# Nanobody variants against a Chitinophaga protease inhibitor I42 family protein

The target is a protease inhibitor I42 family protein from Chitinophaga, possibly a single domain of it: MDTIVKTIKTGSSVPVILPGMGTAGFQWFHSTENGHCIEIKPYDYTQDSIVRDAGTSNDEVFMITGVLPGHARVTFEQRRVWEKDGQIINTQTFDITVTQ

The starting nanobody, numbered sequentially like the target: DVQLVESGGGVVQPGGSLRLSCVASGYTFSNHLMGWYRQAPGKEREKVAHIWVQGYPNYADSAKGRFTISRDESKNTVYLQMNSLRPEDTAAYYCRAINLVERKQYWGQGTLVTVSS

All structures and binding effects here come from computational prediction, not from experiments.

## 1. L33F + R96Y + L100N + Q105K

With L33F + R96Y + L100N + Q105K, predicted affinity decreases sharply from the starting design, our initial baseline. In that design, binder R96 forms a salt bridge with target D53 and a hydrogen bond to the backbone of target I50. Binder L100 rests on target P15 and V51, Q105 lies against target I50, and L33 grazes target A54. The variant has no reliable docking position, so the damage cannot be traced to one mutation.

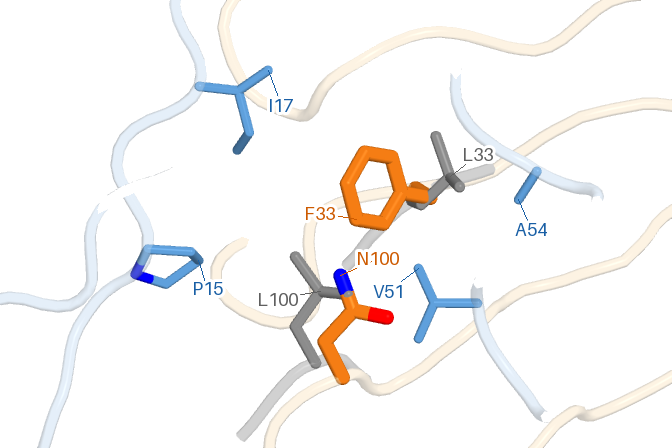
L100N and L33F overlaid on the baseline pose near target P15, I17, V51 and A54, with old side chains gray, new ones orange and target residues blue. In every panel, a dashed line is a polar contact in that particular model; the text goes by what most predictions agree on, which may be fewer bonds.

## 2. R96S + L100N

R96S + L100N gives a much poorer predicted binder, again without a dependable pose. In CDR3, serine lacks the charge and reach to pair with target D53, while asparagine puts a polar amide where leucine met a hydrophobic surface. Either could be costly.

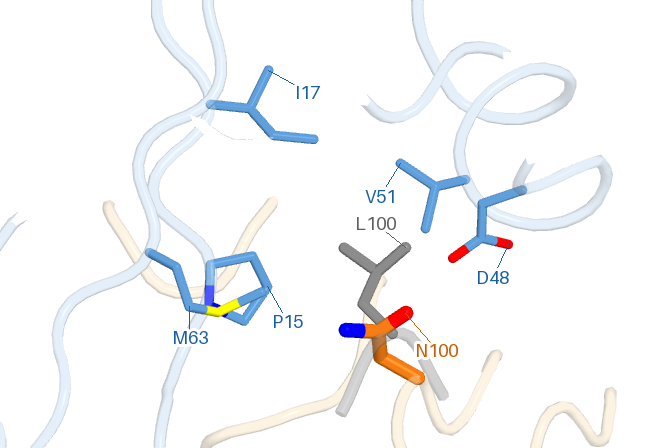
L100N beside target P15, I17, V51 and M63.

## 3. I98G + L100E

I98G + L100E is predicted to impair binding severely, and the model cannot settle on a complex. Glycine removes the CDR3 side chain that covered target I50, and glutamate brings a charge to target P15 and V51. Losing nonpolar packing is a plausible cause.

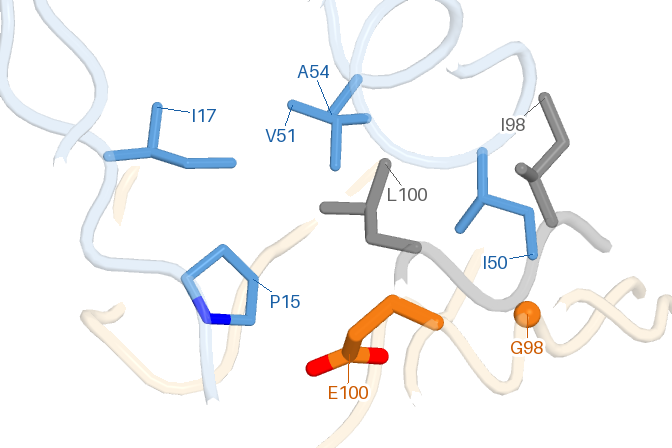
L100E and I98G with target P15, I50 and V51.

## 4. L100G + R103Q

L100G + R103Q is far less likely to bind, by the model, which finds no convincing placement. Baseline R103 hydrogen-bonds to target Y43 and pairs with target D48. Neutral glutamine cannot make that salt bridge, and glycine leaves nothing of the leucine side chain, so CDR3 probably loses both electrostatic and hydrophobic support.

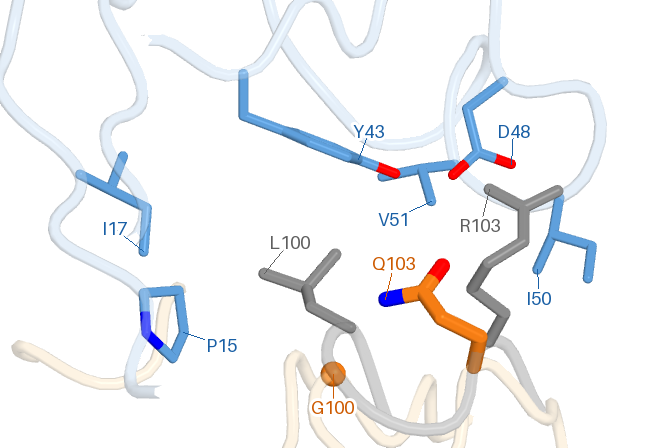
R103Q and L100G superimposed on the baseline pose by target P15, Y43, D48 and V51.

## 5. W52V + L100I

W52V + L100I leaves predicted affinity about the same. In CDR2, V52 still touches target I17 but lacks tryptophan's hydrogen bond to target D59. Binder I100 trades target P15 for I17, Y43 and M63 while staying on V51. Elsewhere, binder Q54 gains target V16, and R96 loses its bond to the target backbone. Gains and losses may cancel, and the starting design remains the baseline.

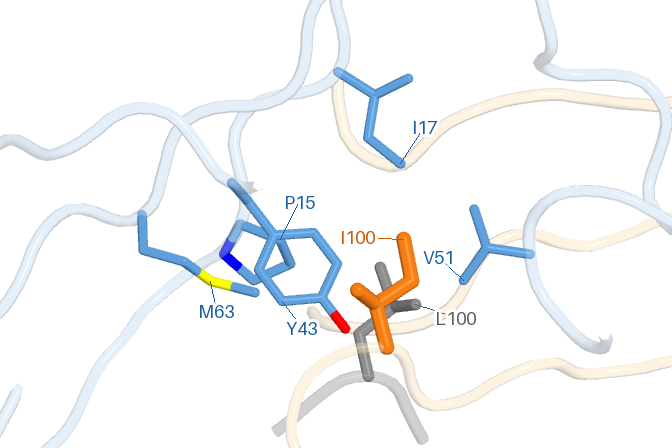
L100I among target P15, I17, Y43, V51 and M63.

## 6. N31A + R103K

Predicted affinity increases with N31A + R103K. In CDR1, N31 only brushed target S13, V14 and P15, and alanine makes no lasting contact. Binder K103 keeps the salt bridge to target D48 without the hydrogen bond to Y43. Meanwhile binder W52 picks up target Y45, and L100 leaves target P15. These contacts do not clearly explain the gain. Both mutations enter the baseline.

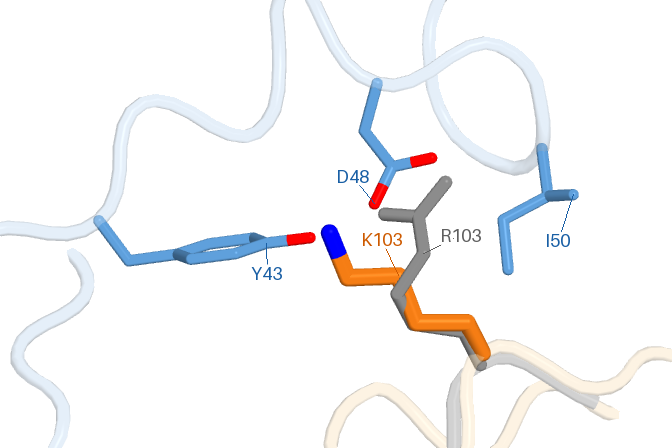
R103K next to target Y43, D48 and I50.

## 7. H32L + V101L + K103N

H32L + V101L + K103N is expected to reduce affinity greatly, and no trustworthy pose emerges. In the baseline, CDR1's H32 sits on target P15 and CDR3's V101 on target M63. The leucines may fit these spots poorly, but a simpler suspect is N103, which has no charge to offer target D48.

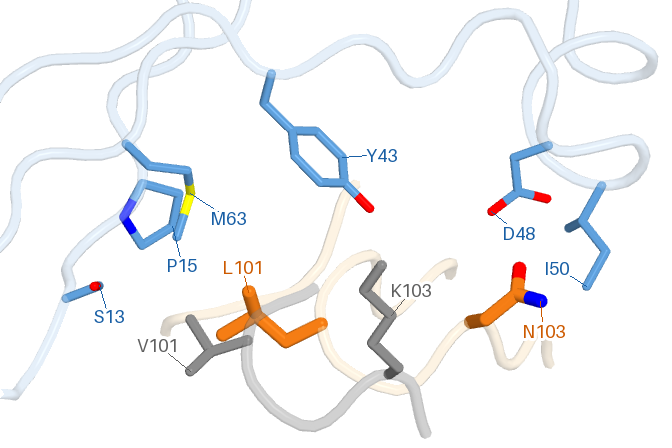
V101L and K103N with target P15, Y43, D48 and M63.

## 8. F29S + H32Q + Q54N + K103R

F29S + H32Q + Q54N + K103R makes a poorer predicted binder. Binder position 29 has no regular contact either way, and Q32 adds target I17 to P15. Binder N54 preserves the packing and backbone hydrogen bond at target I17, and R103 still pairs with target D48.

Binder W52 gains packing on target D59 and V101 on target P15, but H50 loses target A54 and Y56 loses target I17. The cause is unclear, though removing F29 could disturb the nanobody's own CDR1 packing.

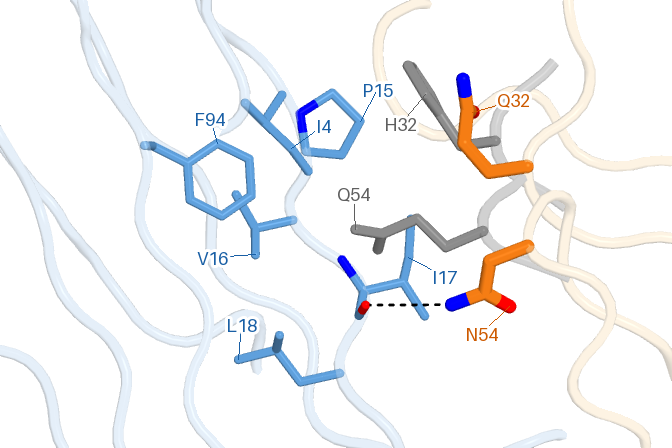
Q54N and H32Q near target P15, V16 and I17.

## 9. Q54L + I98A + L100M

Q54L + I98A + L100M is predicted to improve binding. In CDR2, Q54 touched target I17 and bonded to its backbone. Leucine instead nestles against target K6, V16 and F94, with a main-chain hydrogen bond to I17. Binder M100 spans target P15, Y43 and V51, where L100 had only Y43 in this baseline. Binder A98 gives up most of isoleucine's contact with target I50 and V51.

Binder H32 also gains a hydrogen bond to the target S13 backbone, while L33 and H50 gain packing on target A54 and D53, respectively. Broader hydrophobic coverage may explain the improvement, though no mutation is tested alone. All three carry forward.

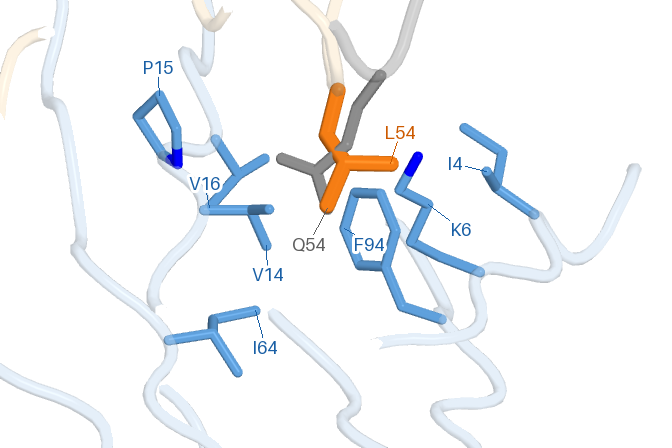
Q54L with target K6, V16 and F94, the old binder overlaid on the new pose.

## 10. H50K + L54P + N58H + R96I

By the model, H50K + L54P + N58H + R96I is much less likely to bind, and its placement is uncertain. Proline has no backbone NH and restricts the loop, which could disrupt the main-chain bond to target I17. Isoleucine cannot replace binder R96's polar links to target I50 and D53. The other mutations alter CDR2's hold on target A54, which H50 and N58 both touch and whose backbone N58 binds.

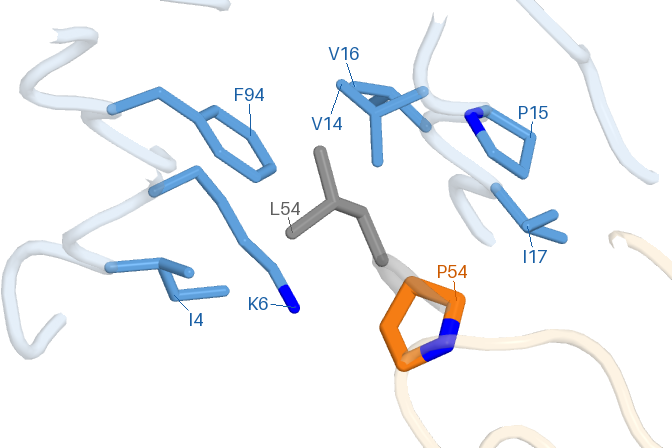
L54P beside target K6, V16, I17 and F94.

## 11. W52R + K103I

W52R + K103I causes a large decrease in predicted affinity, with no credible pose. In the baseline, binder W52 contacts target P15, I17, Y45, V51, A54 and V61 and hydrogen-bonds to the A54 backbone. Arginine probably suits this largely nonpolar hollow poorly. Isoleucine also forfeits binder K103's bonds to target Y43 and D48.

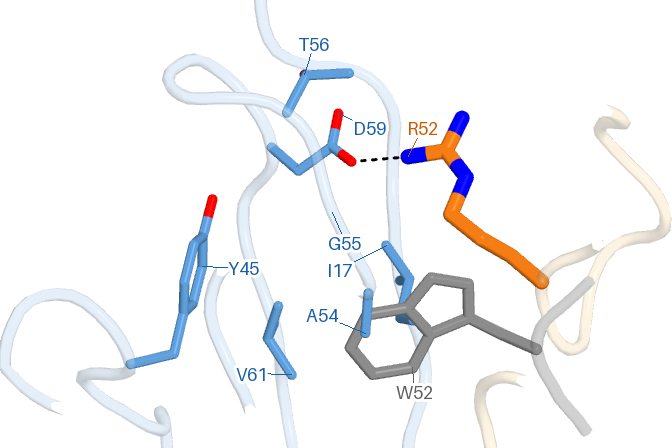
W52R amid target I17, Y45, A54, D59 and V61.

## 12. Y56V + Q105E

Y56V + Q105E is predicted to impair binding heavily. CDR2's Y56 lay against target P19, whereas the shorter valine merely skims target I17. Neither residue at binder position 105 makes steady contact.

Binder Y37, K47 and H50 all lose contacts with target D53, although K47 gains a bond to the target A54 backbone and A98 gains packing on target I50. Rings often stack well on proline, so losing this one may shift the interface.

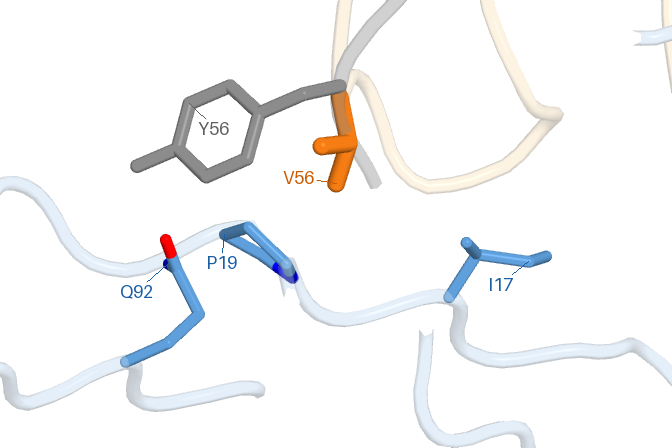
Y56V near target I17 and P19.

## 13. L33I + W52F + G55A + Y56H

L33I + W52F + G55A + Y56H yields a far poorer predicted binder. Binder F52 retains only target I17 and A54 from tryptophan's wide footprint and cannot donate its hydrogen bond. Binder H56 stays on target P19, I33 adds target I50, and A55 presses on target I17.

Binder L54 gains target V14 but loses its main-chain bond to I17, and H50 and R96 lose their packing and salt bridge with target D53. The smaller ring may contribute, but valine was tolerated at 52 in variant 5, so crowding from A55 is another candidate.

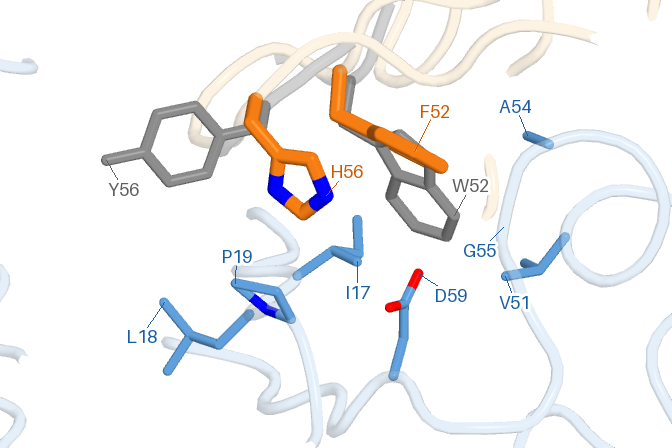
W52F and Y56H with target I17, P19, A54 and D59.

## 14. L33M + N58F + K103W + K104V

L33M + N58F + K103W + K104V is expected to reduce affinity substantially. Binder W103 touches target D48 but replaces neither the salt bridge nor the hydrogen bond to Y43. Binder F58 loses target A54 altogether, M33 leaves target V51 and hardly reaches A54, and position 104 stays marginal.

Binder W52 also loses its bond to target A54 and its contact with V61, and H50 leaves target D53. New packing by binder V53, L54 and A98 apparently cannot compensate.

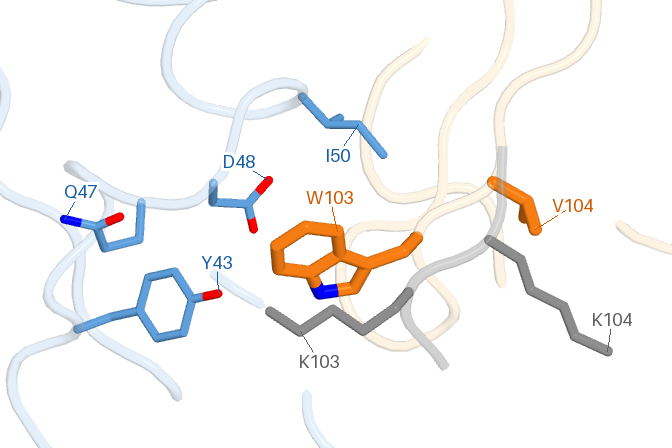
K103W and K104V by target Y43, D48 and I50.

## 15. H50L + Y56H + K103R + Q105E

H50L + Y56H + K103R + Q105E is expected to enhance affinity. Binder H56 contacts target I17 and L18 as well as P19 and hydrogen-bonds to target D59. Binder R103 keeps the salt bridge to target D48, exchanging the Y43 bond for packing on I50. Binder L50 covers target D53 and A54 as histidine did, and E105 has no stable partner.

Binder M100 adds target M63, while R96 loses its salt bridge. H56's new contacts are an attractive explanation, but they were absent in variant 13, so context seems to matter. All four mutations join the baseline.

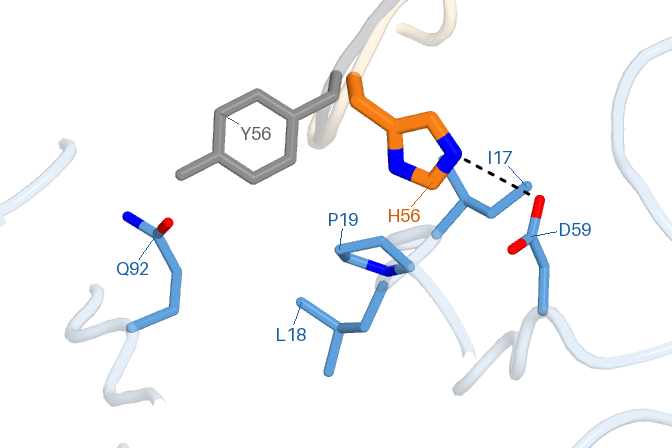
Y56H alongside target I17, L18, P19 and D59.

## 16. L50Y + M100L

Predicted affinity decreases steeply with L50Y + M100L. Binder Y50 keeps target A54 but loses D53. Binder L100 keeps target P15 and V51 but loses Y43 and M63, and H56's bond to target D59 disappears. Methionine's reach may matter, but leucine served in earlier baselines, so the bulky tyrosine could be as much to blame.

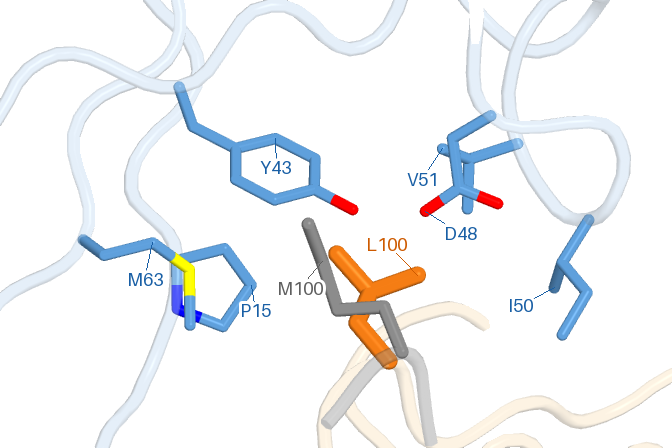
M100L among target P15, Y43, V51 and M63.

## What this target wants from a binder

Variant 15 is the best design overall, with a confidently modelled interface and far better predicted binding than the start. It carries N31A + H50L + Q54L + Y56H + I98A + L100M + Q105E, with position 103 back to arginine.

Its sequence is: DVQLVESGGGVVQPGGSLRLSCVASGYTFSAHLMGWYRQAPGKEREKVALIWVLGHPNYADSAKGRFTISRDESKNTVYLQMNSLRPEDTAAYYCRAANMVERKEYWGQGTLVTVSS

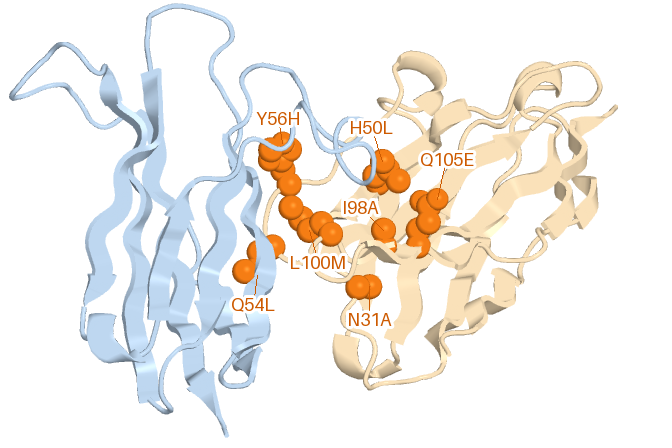
The final complex, with the target pale blue, the binder pale orange and side chains that differ from the start as orange spheres.

The predictions favor a hydrophobic core. Binder W52 fills the hollow around target I17, Y45, V51 and V61, L54 meets target K6, V16 and F94, and M100 spans target P15, Y43, V51 and M63. Binder L33 and L50 cover target A54, and a ring at 56 rests on target P19, with histidine also able to bond to D59.

Around this core, they favor arginine or lysine at binder 103 for target D48, and hydrogen bonds to the target backbone: binder H32 to S13, K47 to D53, W52 and N58 to A54, L54 to I17, and R96 to I50. Framework E73 adds a salt bridge to target K6.

The predictions disfavor uncharged residues at binder 103, replacing R96, polar residues or glycine at 100, arginine at 52, proline at 54, valine at 56 and tyrosine at 50. Each was tried only alongside other mutations, so treat these as patterns rather than isolated effects.